Scientist: The binder covers a helical surface of Ribonuclease P protein component 4 from Methanocella, where arginines lie among hydrophobic side chains.

The target sequence, possibly a single domain, is: MKGKSKKGRDQRSFNVDLANQRIERLFEMAAEVYPERPDLADRYVDIARRISMRHRVSIPRELKRNVCKDCYAYLRPGSNARVRADGHNVVITCLKCGGVRRYPYK

The starting nanobody is: QVQLVESGGGLVQAGGSLRLACIASGRAFILMVMAWFRQAPGKEREFVAAIDLILDSTYYGESVKGRFTISRDNAKNTVYLQMNRLKPEDTAVYFCAANISYDLDVERPENYDFWGQGTQVTVSS

A model of the two together, with the target as the first chain:
């Protein structure tokens, strides 16, 4: 008998892919709903974070910038988030809680 | 907090059709995986169909593929199970279930957090 079966590895790969699809869809939904219901946008990204933690799947880096690392609000640049360039960094300020994060240019 | 109310069960002749409805109360309808399970007397609960409302993906048990269709109506917070070409073997209590914990195995009843009371479907030969 081989160790962990090929079916077991295939199931884990399928589960990771499904979790990623749900995470990406939830961020799309948050962007669509934010102008009218920012409270729902916050809820959608909260659920994406729960999926990420439950299934140990990282939220893609580009999407992490749309979530405040301090208060976890969905961040829309130009609305509830201020984005500035600082030499070699992108600086994102959450206008809800005041949290500031710096990211190097992509 | 989610409450589920099924309707549409009844008695039908073999070859006939029924449409079950499950109305979900609560705010998070479009964030759920909703499913139908059925249980005949003396048998274990069997997976029938599920819909992932985030991904708009559908899943069917082998015994119902091609005959049953699960669908949604977001305006009414309702999931439907259209059951066509019914057989006596489809006789069971049908339960609506909702999973908001985002477990990935939609066919396991233990992954569903909320359940309806069930509706009887009886298919006469």
């Amino acid at each position: 008998m081989k160790g962990k079966s090929k079916k077991g590895r295939d199931q884990r790969s399928f589960n990771v892919d499904l979790a990623n699809q749900r995470i990406e869809r939830l961020f799309e939904m948050a962007a669509e709903v934010y102008p009218e219901r920012p409270d729902l946008a916050d809820r959608y990204v909260d659920i994406a974070r729960r999926i990420s933690m439950r299934h140990r799947v990282s939220i893609p880096r580009e999407l992490k910038r749309n979530v405040c690392k301090d208060c976890y609000a969905y961040l829309r640049p130009g609305s509830n988030a201020r984005v500035r360039a600082d030499g070699h960094n992108v600086v994102i300020t959450c206008l809800k809680c005041g949290g500031v994060r710096r990211y190097p240019y992509k | 907090q989610v409450q589920l109310v099924e309707s549409g069960g009844g008695l039908v002749q073999a070859g006939g059709s029924l449409r079950l409805a499950c109305i979900a109360s609560g705010r998070a309808f479009i964030l759920m995986v909703m499913a139908w399970f059925r249980q005949a007397p003396g048998k274990e609960r069997e997976f029938v169909a599920a819909i992932d409302l985030i991904l708009d993906s559908t899943y069917y048990g082998e015994s119902v593929k091609g005959r049953f269709t699960i669908s949604r109506d977001n305006a009414k917070n309702t999931v439907y199970l259209q059951m066509n070409r019914l057989k006596p073997e489809d006789t069971a209590v049908y339960f609506c279930a909702a999973n908001i914990s985002y477990d990935l195995d939609v066919e396991r009843p233990e992954n569903y957090d909320f359940w309806g009371q069930g509706t009887q479907v009886t298919v006469s030969s």

Colleague: Numbering runs sequentially along each chain, not by an antibody scheme. Every structure and outcome here is computed, and nothing is measured.

Scientist: The binder's Leu31 in CDR1 rests against target Tyr44 and Ile47. In CDR2, Asp52 forms a salt bridge with target Arg22, and Tyr59 grazes target Leu18. Is the target predicted to be bound less tightly after p.Leu31Val + p.Asp52Trp + p.Tyr59Leu?

Colleague: Yes, less tightly, with no reliable pose. Losing the charge partner of Arg22 may matter, but these swaps can't be separated.

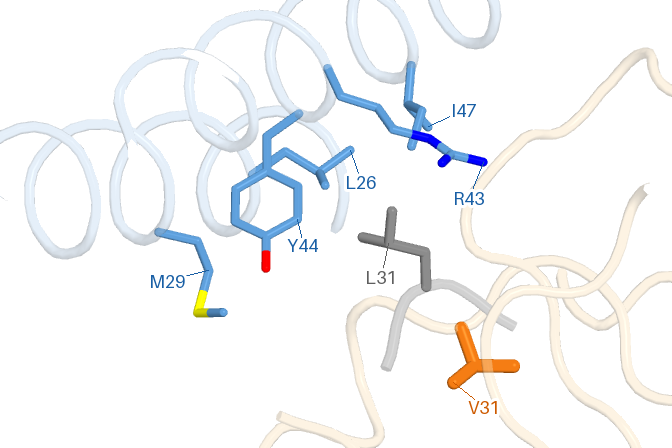
p.Leu31Val near target Tyr44 and Ile47, with the old side chain gray, the new one orange and target residues blue. Dashes in these pictures mark polar contacts in a single prediction; only those that persist from model to model count as bonds in the text.

Scientist: The binder's Val33 in CDR1 just brushes target Arg22. True or false: p.Val33Tyr changes predicted binding very little.

Colleague: False; predicted binding deteriorates, and the placement is uncertain. Perhaps there is no room for a ring.

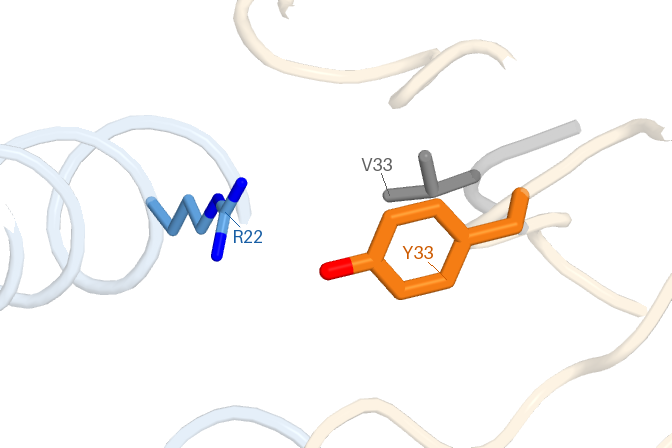
p.Val33Tyr beside target Arg22.

Scientist: The binder's Ile54 in CDR2 lies against target Arg22, Arg25 and Leu26. In CDR3, Ser101 has no stable contact, while Tyr102 meets target Ile47 and Ile51 and hydrogen-bonds to His55 through backbone. Does p.Ile54Glu + p.Ser101Thr + p.Tyr102Met give a firmer modelled hold?

Colleague: No, a weaker one, without a dependable pose. Glutamate might seem suited to arginines, but their long stems and Leu26 probably favor a hydrophobic neighbor. The other swaps could also contribute.

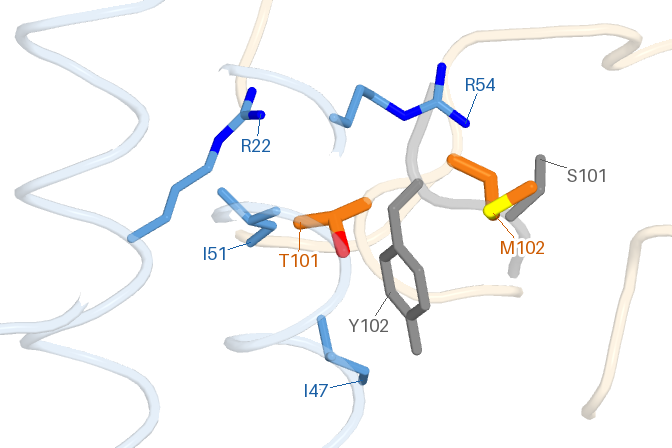
p.Tyr102Met and p.Ser101Thr with target Arg22, Ile47, Ile51 and Arg54.

Scientist: At that same Arg22, Arg25 and Leu26 patch, is p.Ile54Val alone a predicted upgrade or downgrade?

Colleague: A downgrade, with no convincing pose. Valine is hydrophobic but one carbon smaller, suggesting that reach matters too.

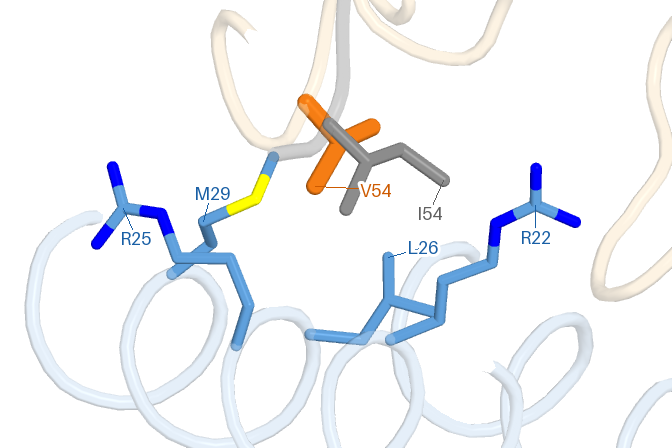
p.Ile54Val overlaid on the baseline pose, near target Arg22, Arg25, Leu26 and Met29.

Scientist: The binder's Asn99, Ile100 and Ser101 in CDR3 make no lasting target contact. Does p.Asn99Arg + p.Ile100Val + p.Ser101Asn loosen predicted binding?

Colleague: Yes, it loosens, and the pose is unresolved. Contacts don't explain this; altered loop shape or added positive charge might.

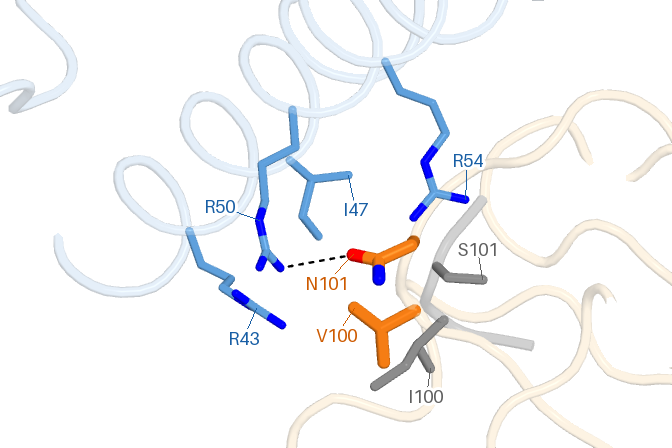
p.Ser101Asn and p.Ile100Val with target Arg43, Ile47, Arg50 and Arg54.

Scientist: The binder's Ile30 in CDR1 leans on target Met29. True or false: p.Ile30Asn hardly affects computed binding.

Colleague: False; computed binding worsens, and no trustworthy pose emerges. A polar amide is probably a poor partner for this greasy spot.

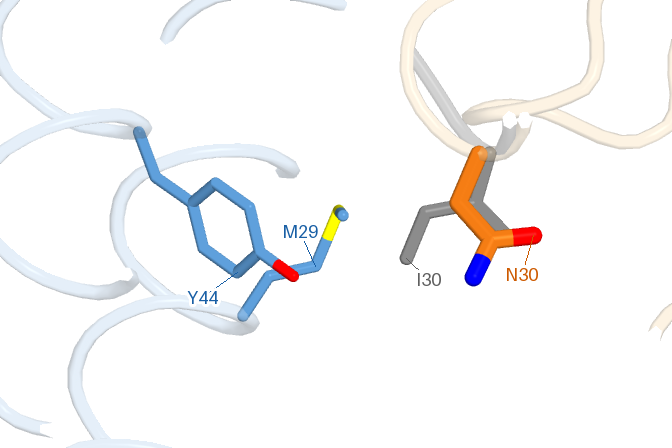
p.Ile30Asn overlaid on the baseline pose, near target Met29 and Tyr44.

Scientist: The binder's Asp52 pairs with target Arg22, Tyr102 meets Ile47, Ile51 and His55, and CDR3's Asp103 pairs with Arg54. I'm curious whether p.Asp52Glu + p.Tyr102Gln + p.Asp103Ser strengthens the predicted hold.

Colleague: No, it weakens, leaving the placement in doubt. Glutamate keeps the charge at 52 but may overshoot Arg22, though no single swap can be blamed.

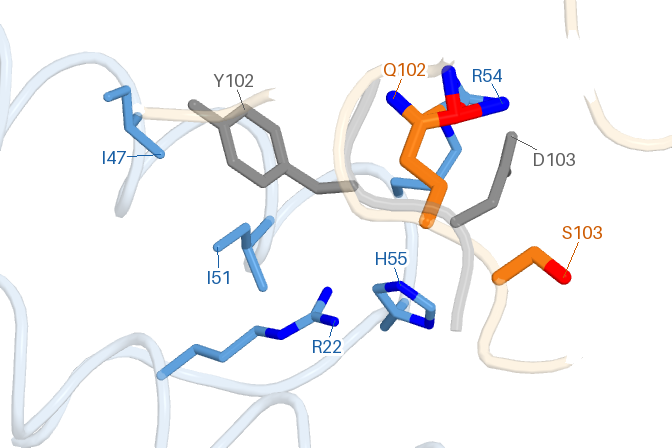
p.Tyr102Gln and p.Asp103Ser with target Ile47, Ile51, Arg54 and His55.

Scientist: The binder's Leu31 and Tyr102 both touch target Ile47, and Leu55 in CDR2 sits against target Gln21 and Arg22. Is p.Leu31Phe + p.Leu55Phe + p.Tyr102Trp an upgrade or a downgrade in the model?

Colleague: A downgrade, again without a credible pose. Every side chain grows, so crowding is plausible.

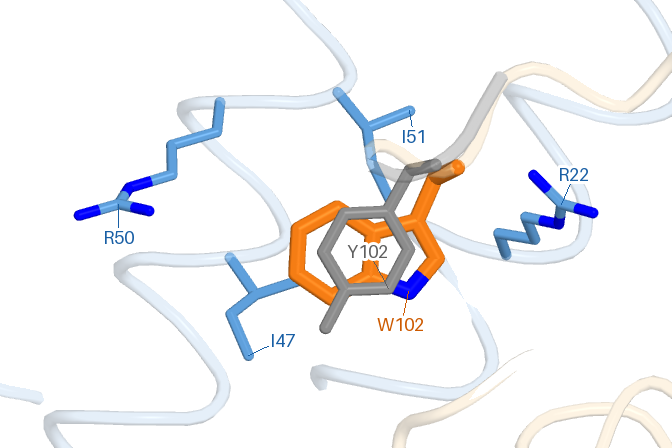
p.Tyr102Trp overlaid on the baseline pose, near target Ile47, Arg50 and Ile51.

Scientist: Take the binder's Leu31 on target Tyr44 and Ile47, Val33 near Arg22, and Tyr102 on Ile47, Ile51 and His55. Is predicted binding less tight after p.Leu31Ile + p.Val33Ala + p.Tyr102Thr?

Colleague: No, about equally tight, so the baseline stays. The pose shifts: binder positions 31 and 33 make no steady contact, and Ile30 leaves target Met29. Thr102 meets target Arg50 and Ile51 and keeps the His55 bond, while binder Phe29 reaches Leu40 and Met32 reaches Ile47. Gains may offset losses.

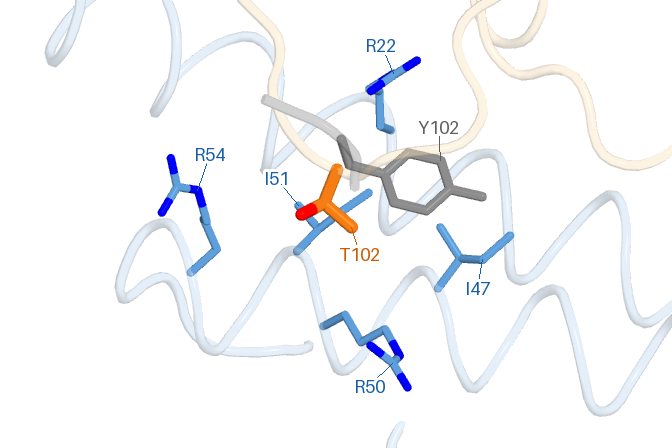
p.Tyr102Thr among target Ile47, Arg50, Ile51 and Arg54.

Scientist: The binder's Asp103 bridges to target Arg54. True or false: p.Asp103Ala makes little predicted difference.

Colleague: True, and it isn't kept. Alanine only skims target Arg22, and binder Leu31 loses target Ile47. The aspartate's bridge apparently contributes little here.

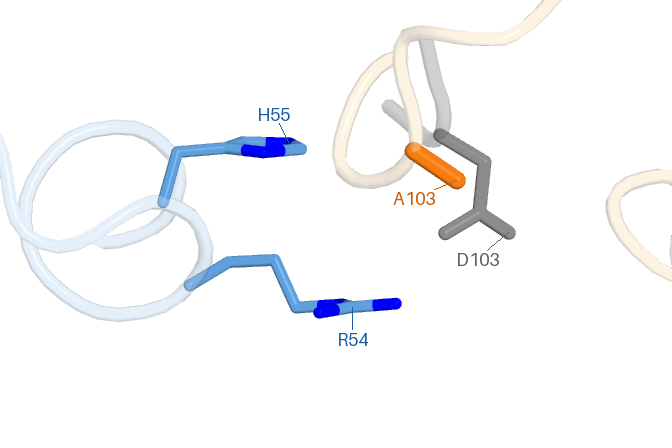
p.Asp103Ala with target Arg54 and His55.

Scientist: The binder's Met32 in CDR1 has no consistent target contact in the baseline. Does p.Met32Leu make the modelled grip firmer?

Colleague: Yes, far firmer in the model, and it becomes the baseline. Leu32 settles against target Ile47 and the pose shifts. Binder Ala28 gains a backbone hydrogen bond to target Arg43, and Ile30 moves from Met29 to Arg43 and Tyr44. Binder Leu31 leaves Tyr44, and Arg27 escapes the like charge of target Arg37. Branched, less flexible leucine may seat the whole loop better.

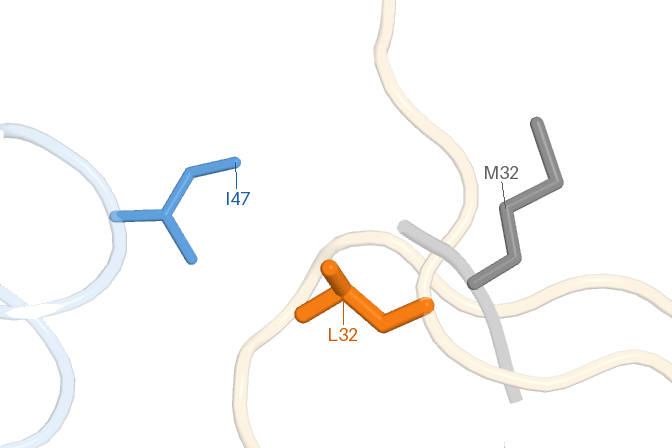
p.Met32Leu beside target Ile47.

Scientist: In this baseline, binder Asp103 only grazes target Arg22, Arg54 and His55. Is p.Asp103Glu a predicted upgrade or downgrade?

Colleague: An upgrade, and it is carried forward. Glu103 forms a salt bridge with Arg54, probably because the extra carbon spans a gap that aspartate no longer can.

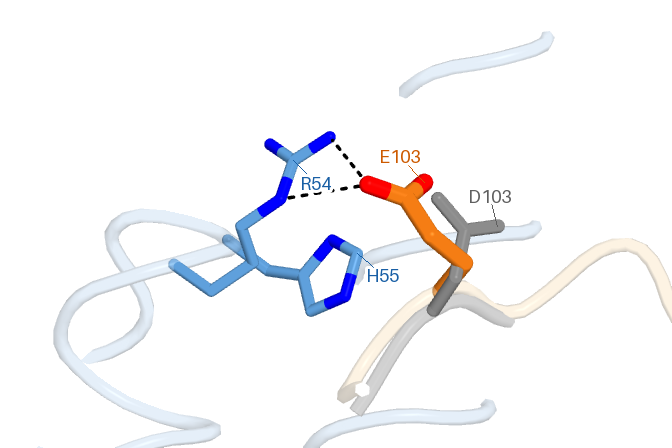
p.Asp103Glu with target Arg54 and His55.

Scientist: In CDR1, binder Ala28 has its backbone bond to target Arg43, which Phe29 brushes. Tyr102 touches target Ile47, Arg50, Ile51 and Arg54 and bonds to His55. Will p.Ala28Asp + p.Phe29Val + p.Tyr102Thr loosen predicted binding?

Colleague: No, it tightens, and all three join the baseline. Asp28 keeps the backbone bond and adds a salt bridge to Arg43, which Val29 still brushes. Thr102 retains Arg50, Ile51 and His55, while binder Ile54 loses a contact with target Met29. The new charge pair could explain the gain, but it isn't tested alone.

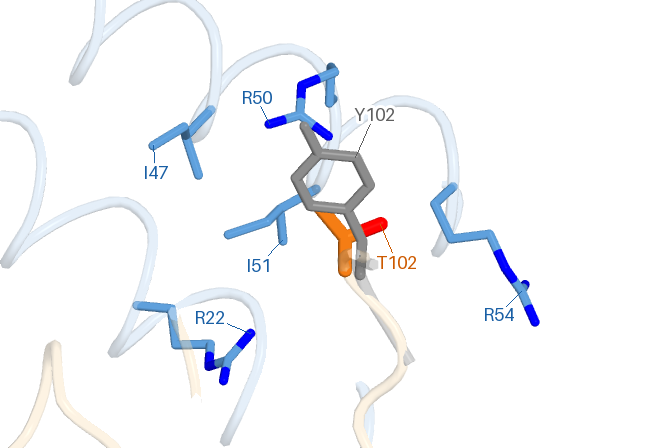
p.Tyr102Thr with target Ile47, Arg50, Ile51 and Arg54.

Scientist: The binder's Leu31, and Asp105 and Arg108 in CDR3, have no steady target partners here. True or false: p.Leu31Ile + p.Asp105Asn + p.Arg108Leu barely changes computed binding.

Colleague: True, so the baseline stands. The replacements also stay out of contact, which probably explains it. Binder Ile54 trades target Arg22 for Met29.

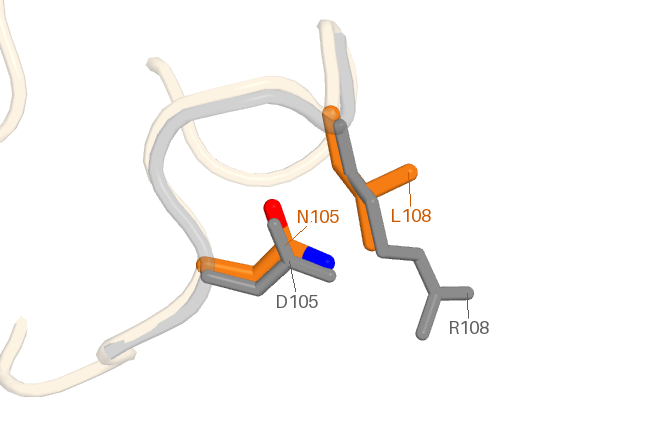
p.Arg108Leu and p.Asp105Asn, with no target residue close enough to draw.

Scientist: The binder's Leu32 rests on target Ile47, Asp52 pairs with Arg22, and Ile100 skims Arg50. I wonder whether p.Leu32Arg + p.Asp52Met + p.Ile100Phe gives a firmer predicted hold.

Colleague: No, a far weaker one, with no reliable pose. Putting a positive charge by Ile47 and removing Arg22's partner could both hurt, as could the bulkier ring.

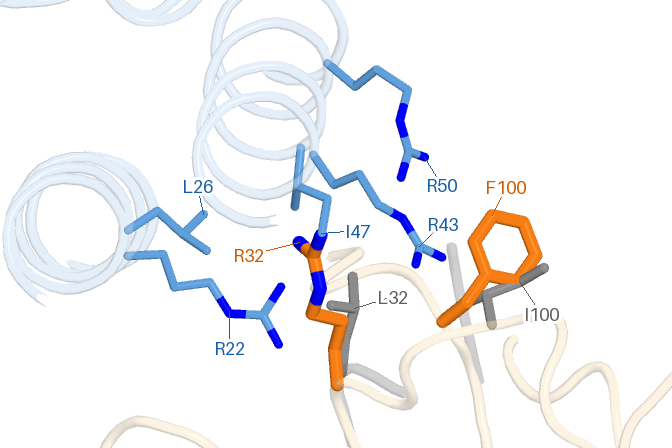
p.Leu32Arg and p.Ile100Phe overlaid on the baseline pose, near target Arg43, Ile47 and Arg50.

Scientist: With binder Leu31 still off the target, is p.Leu31Ile alone a modelled upgrade or downgrade?

Colleague: Neither; it is a sideways move and isn't kept. Ile31 also finds no partner, likely explaining the indifference. Binder Ile54 again exchanges target Arg22 for Met29, and Thr102 reaches target Arg54.

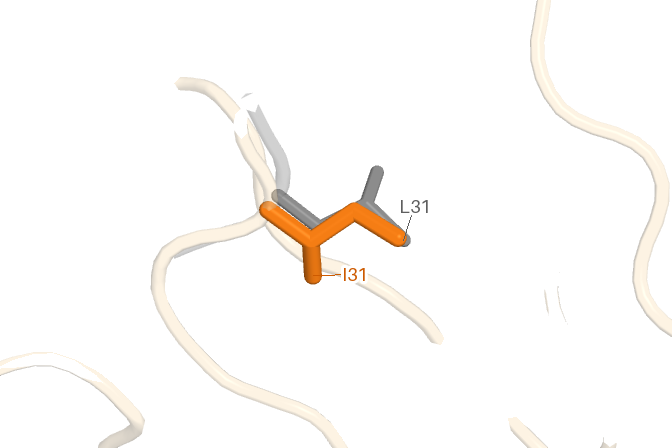
p.Leu31Ile, with no target residue within drawing range.

Scientist: The binder's Tyr59 lightly touches target Leu18. Is the target expected to be held less tightly after p.Tyr59Ser?

Colleague: No, about equally tightly, and the baseline is unchanged. Serine loses that touch, which seems dispensable.

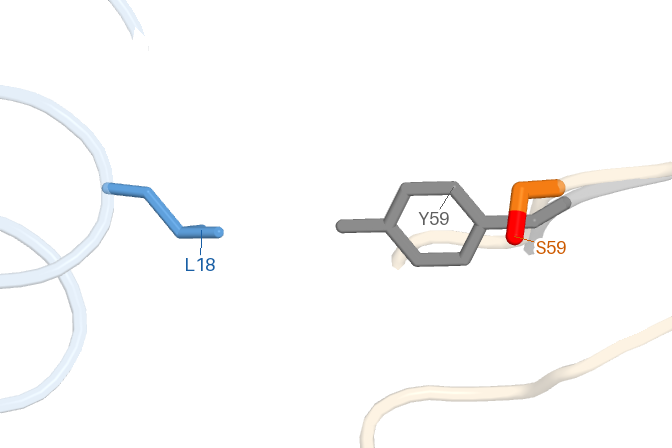
p.Tyr59Ser near target Leu18.

Scientist: Which design comes out best?

Colleague: The one carrying p.Ala28Asp + p.Phe29Val + p.Met32Leu + p.Tyr102Thr + p.Asp103Glu. It is predicted to bind far better than the start, with a confidently modelled interface.

Its sequence is: QVQLVESGGGLVQAGGSLRLACIASGRDVILLVMAWFRQAPGKEREFVAAIDLILDSTYYGESVKGRFTISRDNAKNTVYLQMNRLKPEDTAVYFCAANISTELDVERPENYDFWGQGTQVTVSS

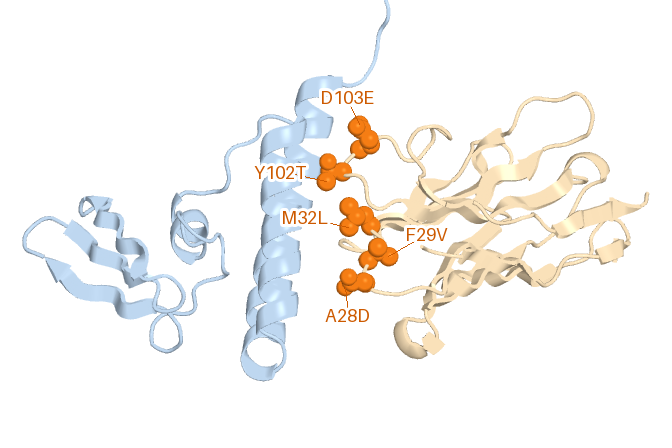
The final complex, with the target pale blue, the binder pale orange and changed side chains as orange spheres.

Scientist: What does this target want from a binder?

Colleague: The predictions favor aliphatic side chains on its hydrophobic patches. Binder Ile30 covers target Leu40, Arg43, Tyr44 and Ile47, and Leu32 also meets Ile47. Binder Ile54 and Leu55 cover the region around target Arg22 and Arg25, while Leu104, never varied, touches Asn15, Leu18, Arg22 and His55. Threonine suffices at binder position 102, against target Arg50 and Ile51, with the backbone bond to His55.

They also favor acids of suitable length facing the target's arginines: Asp28 for Arg43, Asp52 for Arg22 and Glu103 for Arg54.

They disfavor asparagine at binder position 30, tyrosine at 33 and shrinking Ile54. Replacing Asp52, putting arginine at 32 and adding larger rings at the interface also look risky, though that evidence comes only from combined swaps.